Side-chain changes in a minibinder against bacterial valyl-tRNA synthetase

A phenylalanine in a surface loop marks this site on bacterial valyl-tRNA synthetase, which extends across a strand to a helix bearing both charged and nonpolar side chains. All structures and binding outcomes here come from computational prediction, not measurement.

Target sequence: MDITPLIPEDRQVIDSYGPGRFQIAGITYTGPVLVFPNAVLSWDVAESDDVFSALDPATLGAISAANPAIEVLLLGTGAKTEFVRPSLKASIKQSIGLTPDAMETGAACRTYNILLAEGRRVAAAMMPV

Starting binder, 71 residues: SRYRRLRREYRELYRRLPPELREYMRGLIKRLGEIIRYEEAGDEERAEFYREVFARFLDYFLRAYRAYLRQ

The two are predicted to dock like this:
Amino acid sequence: MDITPLIPEDRQVIDSYGPGRFQIAGITYTGPVLVFPNAVLSWDVAESDDVFSALDPATLGAISAANPAIEVLLLGTGAKTEFVRPSLKASIKQSIGLTPDAMETGAACRTYNILLAEGRRVAAAMMPV
Amino acid sequence: SRYRRLRREYRELYRRLPPELREYMRGLIKRLGEIIRYEEAGDEERAEFYREVFARFLDYFLRAYRAYLRQ
């Protein structure tokens, strides 16, 4: 039995995902995304298996600028979990004040929806599968 | 190793979990495999990364389990 949690209508809940795309609050997005409870933005990174070896933390600037402030950042690395070097995690924390929780994108989508339903200030920066 | 024993235990638990929770458990099992792989390769940096990912996944599994129990 699949009972969808009650999430306020104005919240950006992730409905589904597939190759190259996400459906969020009824709207289809192609390519990498930054998902906030109140907005979805394009994430300006290349779709690449090795993007997380040289990711520029500046592309996550919208996370630190969010109002209200984001308390949990999920990092969706695509079809499988990609290694995020300790130096990159530290660089992200220094740049935006958060250490990301890295996981494959499908897990990030599910976890984002759980945390959103709990009322947490969660954002997800995700490569599509 | 202790991760090999834990992976075997989690595979048994997987079979007893409701379908909603199995995806999370599959993720935990996968992470244990990655830890074992990188420990055996002597890649401690990657092994530590996947240990951290495993710990986060376990926390999110427990949150999902609590949400399931409230149904």

Binder helix 3 initially spans the site. Its E45, R46 and F49 gather around target F83, R56 pairs with target D101, and F57, Y60 and R63 reach the target helix. From binder helix 2, E23 and Y24 lie against target R110, while R31 meets target T81 and E104. Each candidate is made from and compared with the baseline, the best design so far.

Y24->Q leaves computed binding about the same, so the baseline stands. The tyrosine rests against target R110, whereas the glutamine cannot be placed reliably. The tyrosine ring seems to add little in the starting design.

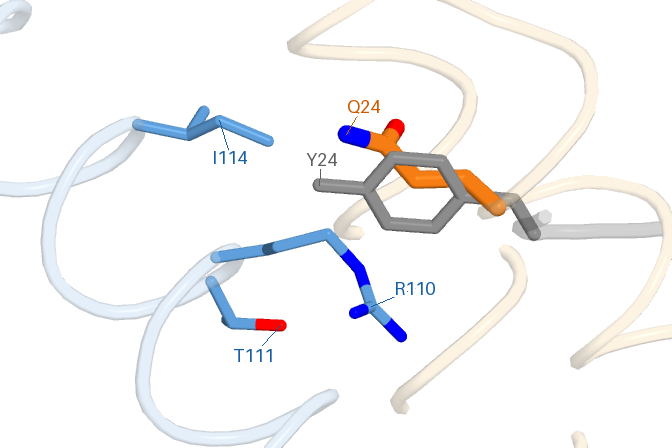
Y24->Q, with the old side chain in gray, the new one in orange and target R110, T111 and I114 in blue. Here and below, any dashes link polar atoms that lie close in one sampled model; the text follows the consensus of the predictions, so the two can differ.

E23->Q makes no appreciable difference to predicted affinity and is not kept. The glutamate touches target R110 without forming a salt bridge, and the glutamine's position is uncertain. Since the neutral amide does about as well, the negative charge is probably dispensable.

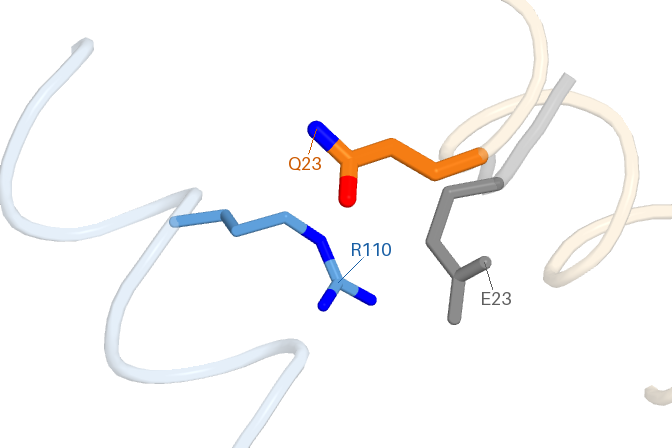
E23->Q beside target R110.

F49->D is disfavored by the calculation. The phenylalanine lies along target E82, F83 and V84, and the candidate yields no dependable bound structure. A short, charged side chain would give up the ring's nonpolar surface and be costly to shield from water, which may explain the decline.

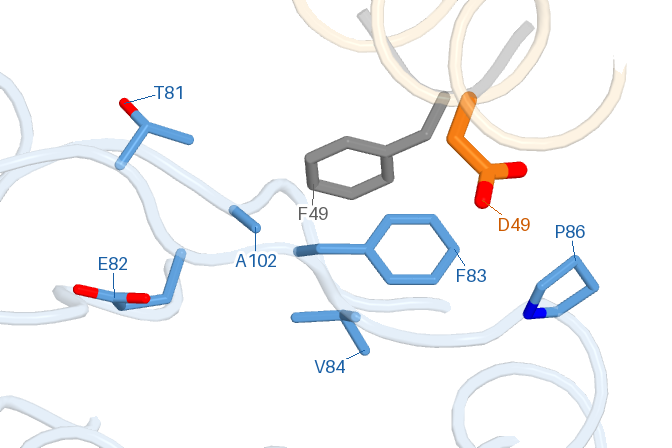
F49->D laid onto the earlier pose, near target E82, F83 and V84.

With R46->Y, computed binding goes down. The arginine leans on target F83 despite the nearby positive charge of target R85, while the tyrosine's contacts are unresolved. Any relief from repulsion appears insufficient to make up for losing the arginine.

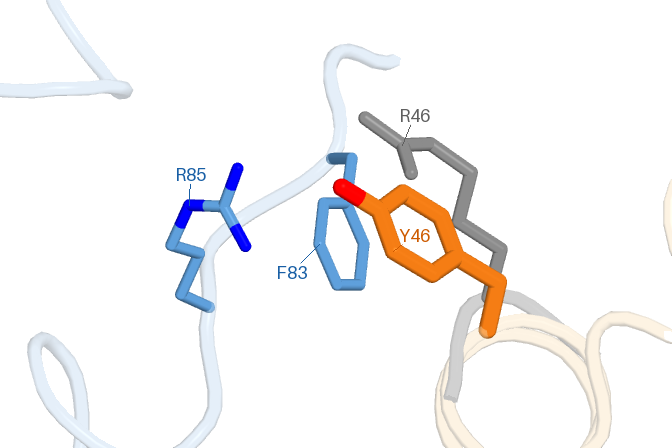
R46->Y laid onto the earlier pose, with target F83 and R85.

F49->I is expected to reduce affinity, and the starting design remains the baseline. Isoleucine has no reliable placement against target E82, F83 and V84, where the ring sits. Nonpolar character alone seems inadequate, perhaps because a short, branched side chain cannot cover the loop as a flat ring does.

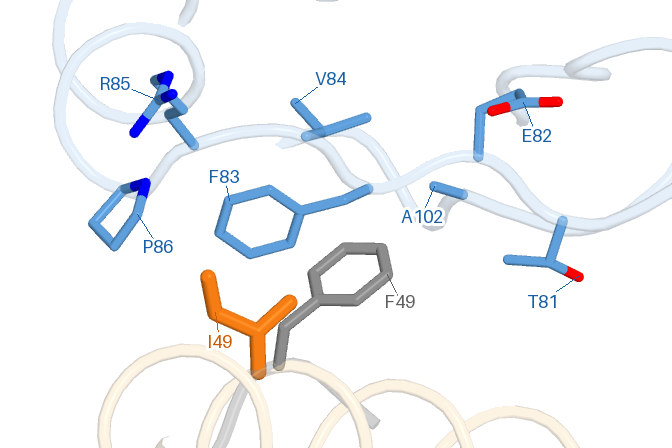
F49->I laid onto the earlier pose, along target T81 through P86.

F57->Q is favored by the calculation and enters the baseline. The phenylalanine in helix 3 contacts target M103 and A107, whereas glutamine only grazes these and E104. Binder R31 also loses its hydrogen bond to target T81. The contacts do not explain the gain, although a slimmer, polar side chain may be easier to accommodate here.

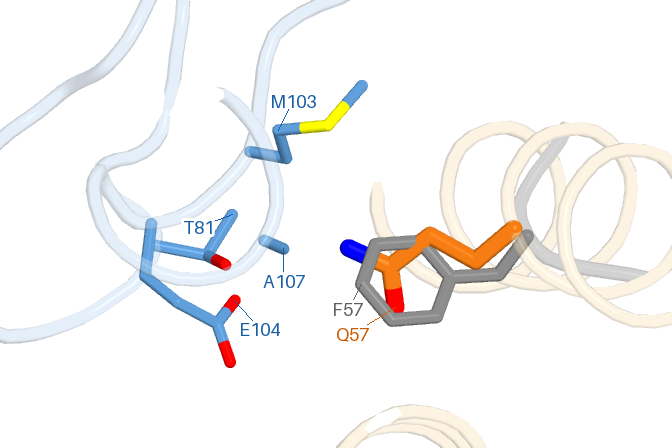
F57->Q among target T81, M103, E104 and A107.

R46->N sends computed binding sharply down. The arginine lies against target F83, and no trustworthy arrangement emerges with asparagine. Together with the tyrosine result, this suggests that the position benefits from arginine's long reach or its flat, charged tip, both well suited to an aromatic neighbor.

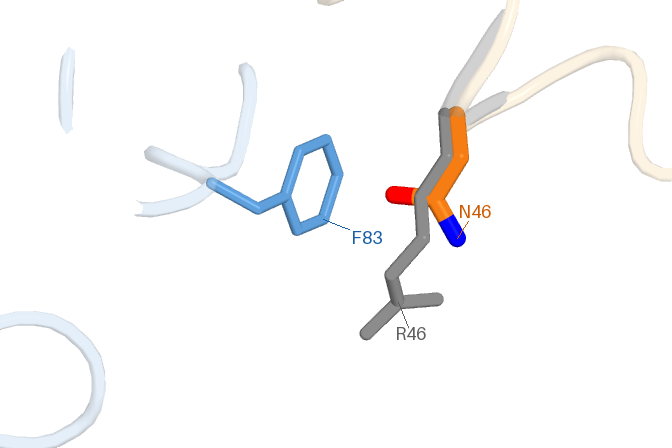
R46->N laid onto the earlier pose, next to target F83.

R56->S leaves predicted affinity essentially level and is not adopted. Arginine lies against target D101 and forms a salt bridge with it, while serine scarcely reaches it. The bridge apparently contributes little overall, as is common when charged groups can interact with water instead.

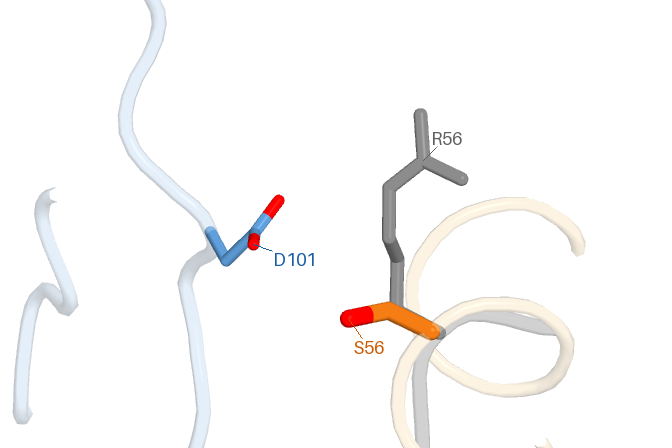
R56->S opposite target D101.

Y24->W is expected to enhance affinity greatly and is carried forward. In the baseline, tyrosine touches target R110 and donates a hydrogen bond to its backbone. Tryptophan gives up that bond but spreads across target R110, T111 and I114. Its larger double ring probably buries more of the helix surface, reaching a nonpolar patch that tyrosine leaves unused.

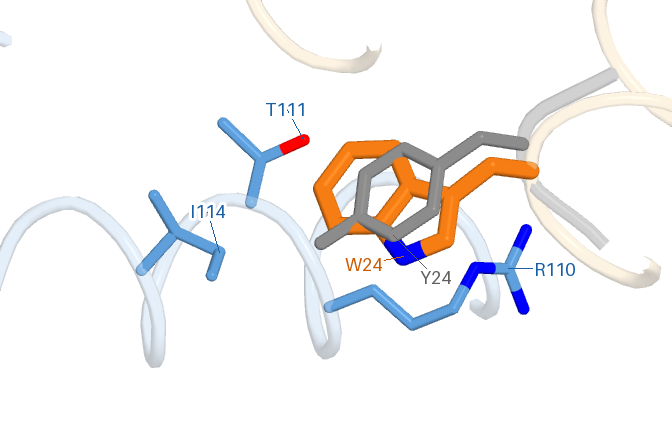
Y24->W against target R110, T111 and I114.

Together, R31->Y and Y60->Q are strongly disfavored by the calculation. In the baseline, binder R31 again hydrogen-bonds to target T81 and pairs with E104, while binder Y60 hydrogen-bonds to target D101 and covers M103, T111 and L115. Neither replacement can be located with confidence. Losing the ring's nonpolar coverage is a plausible cause, but the two effects cannot be separated.

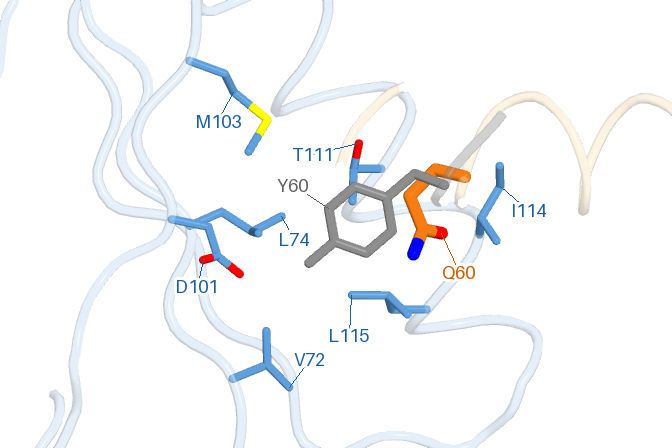
Y60->Q near target D101, M103, T111 and L115.

Computed binding goes down with Y50->S. This helix 3 tyrosine rests on target T81 and hydrogen-bonds to its backbone, whereas serine makes no lasting contact. Serine retains a hydroxyl but is presumably too short to span the gap that the ring fills.

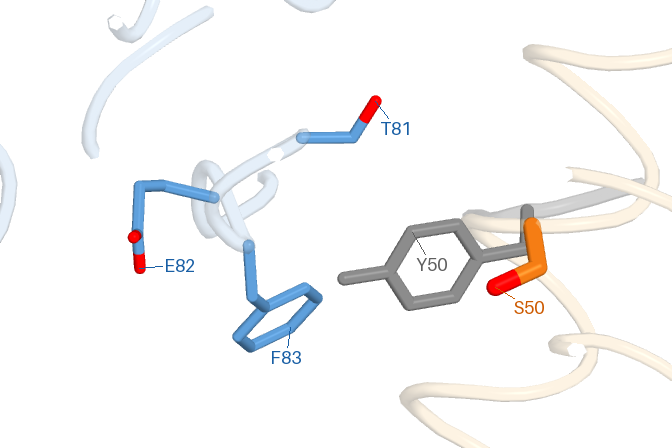
Y50->S beside target T81, E82 and F83.

The combination of R31->M and R46->P is expected to reduce affinity. Methionine loses the links to target T81 and E104, and proline only brushes target F83. Elsewhere, binder Q57 gains a hydrogen bond to target T111, but binder E23 leaves target R110 and binder Y60 loses its bond to target D101. Proline may also disturb helix 3, though neither mutation can be blamed alone.

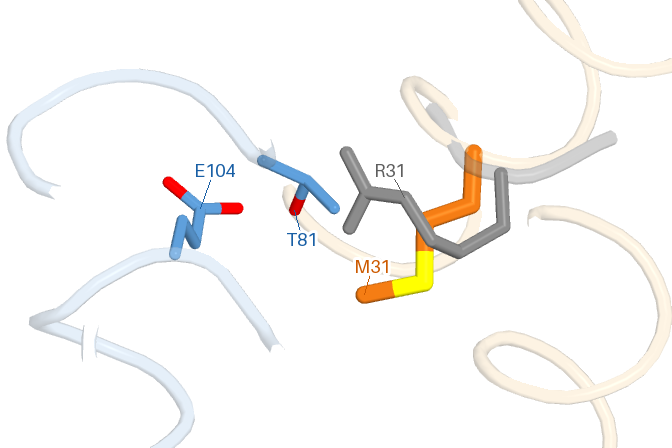
R31->M with target T81 and E104.

W24->V with K30->Y lowers computed binding steeply. Valine keeps only a marginal contact with target R110, where tryptophan also covers T111 and I114. Binder K30 merely skims target E104, and its replacement has no stable partner. The larger loss of contact points to position 24, although this pair does not isolate it.

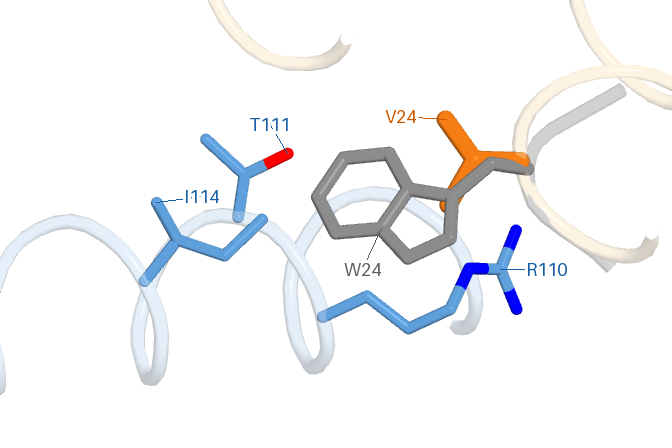
W24->V facing target R110, T111 and I114.

F49->I, now in the baseline carrying W24 and Q57, is heavily disfavored by the calculation. Here the phenylalanine reaches target T81 and A102 as well as E82, F83 and V84, and the isoleucine candidate again has no well-defined binding mode. The ring's broader footprint may explain why replacing it costs more this time.

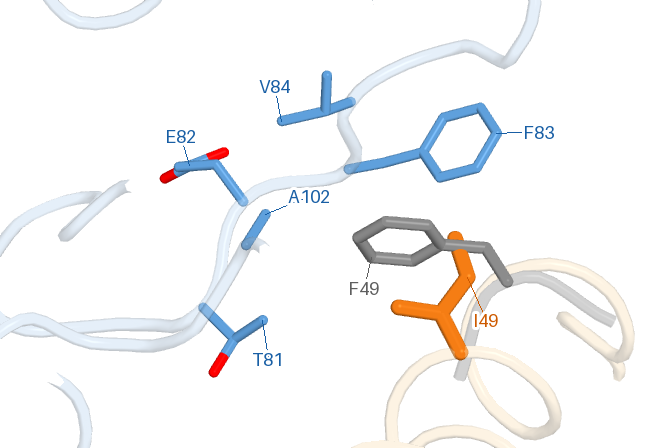
F49->I among target T81, E82, F83, V84 and A102.

Y60->L is expected to reduce affinity substantially. Tyrosine combines a hydrogen bond to target D101 with contact across M103, T111 and L115, while leucine's placement is uncertain. Leucine is nonpolar but shorter, with neither ring nor hydroxyl, so the position may need tyrosine's reach between the target strand and helix.

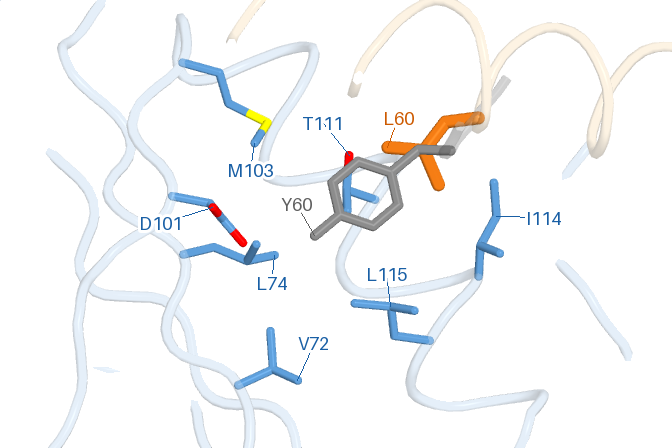
Y60->L near target D101, M103, T111 and L115.

With E23->P, computed binding goes up, and the candidate becomes the baseline. Both residues lie against target R110, so the contacts offer no clear explanation. Charge removal alone is an unlikely cause, given the neutral result with glutamine. Proline may instead steady the backbone near the start of helix 2, where its ring is more easily tolerated than in mid-helix.

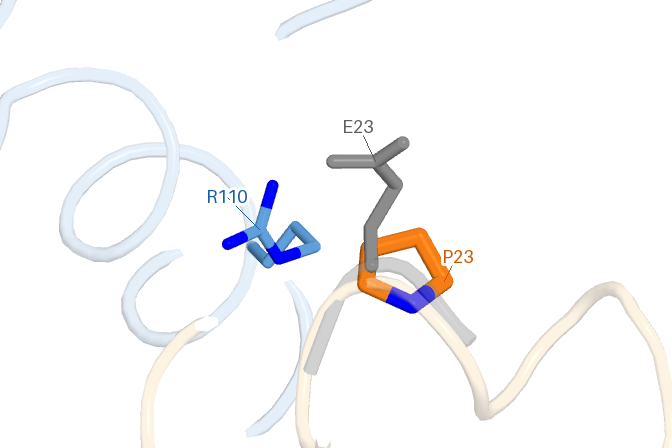
E23->P beside target R110.

R31->L and Y50->F are jointly favored by the calculation, and both are kept. Each new side chain rests against target T81, replacing the hydrogen bonds to that residue, and the arginine's salt bridge to target E104 disappears. Binder Q57 gains a hydrogen bond to target T111, while binder E45, E52 and Y60 lose contacts with target P86, K89 and M103, respectively. Nonpolar enclosure of the threonine may outweigh the lost polar links, but the credit belongs to the pair.

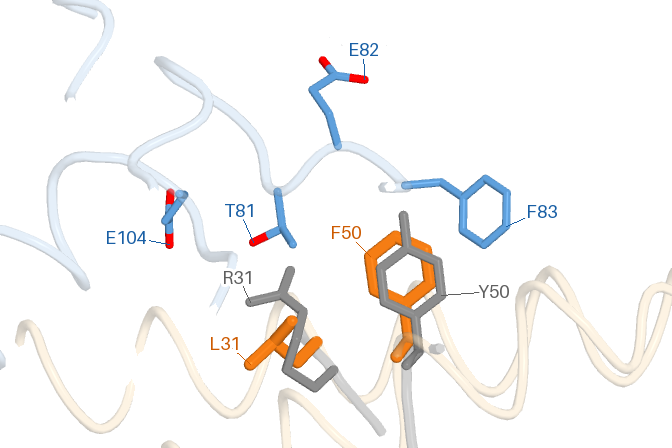
Y50->F and R31->L around target T81, E82, F83 and E104.

E44->D with R46->D brings a large drop in computed binding. Position 44 has no persistent target contact in either form, while position 46 leaves target F83 and just grazes P86. The binder shifts: its P23 moves from target R110 to E104, its W24 trades target I114 for A107, and its K30 loses a salt bridge to target E104. Loss of R46 is the likelier cause, given the single mutations there.

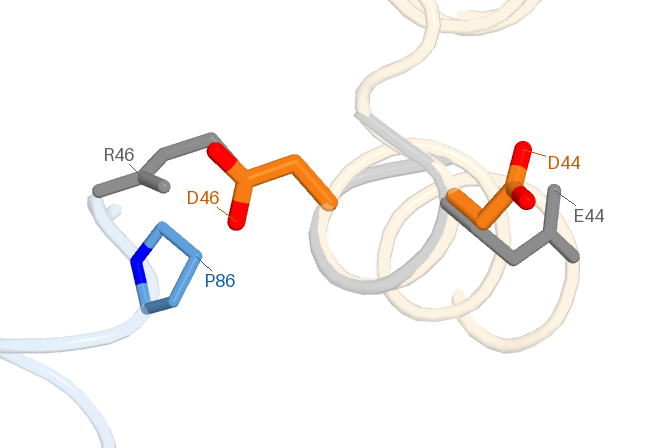
R46->D and E44->D near target P86, with the old binder laid onto the new pose.

E45->R is expected to reduce affinity markedly, and the baseline is retained. The glutamate sits against target F83, and the arginine candidate cannot be modelled with confidence. Added positive charge near binder R46 and target R85 could be unfavorable, but the contacts do not establish this.

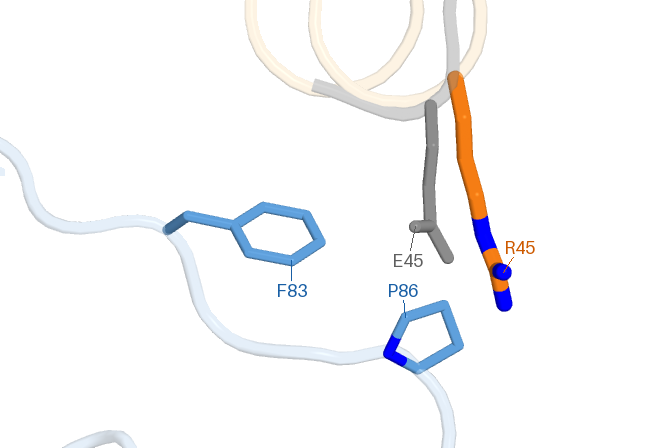
E45->R laid onto the earlier pose, with target F83 and P86.

The best design overall carries E23->P, Y24->W, R31->L, Y50->F and F57->Q. Its computed binding is far above that of the start, and its interface is predicted with confidence.

Final sequence: SRYRRLRREYRELYRRLPPELRPWMRGLIKLLGEIIRYEEAGDEERAEFFREVFARQLDYFLRAYRAYLRQ

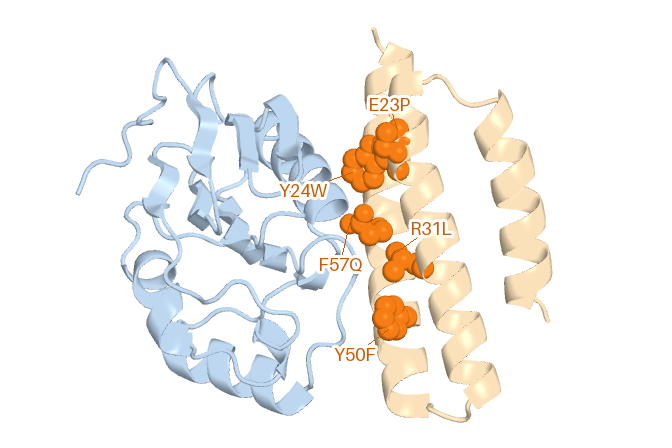
The final complex, with the target in pale blue, the binder in pale orange and side chains that differ from the start as orange spheres.

The predictions favor a binder that covers both the target loop and the target helix with large side chains. Around target F83, they prefer an aromatic ring at binder position 49, arginine at 46 and glutamate over arginine at 45. Along the helix, they favor tryptophan at 24 against target R110 and I114, and tyrosine at 60 against target T111 and L115. Proline at 23, glutamine at 57 and the nonpolar pair L31 and F50 beside target T81 give further computed gains.

Individual polar links appear less decisive, since the salt bridge from binder R56 can go with little change in predicted affinity. The changes to avoid, by these calculations, are smaller side chains in place of the rings at 49, 50 and 60, and probably of the tryptophan at 24, along with replacement of R46 or charge reversal at 45. Even nonpolar isoleucine at 49 and leucine at 60 are predicted to be poor substitutes for the aromatic side chains.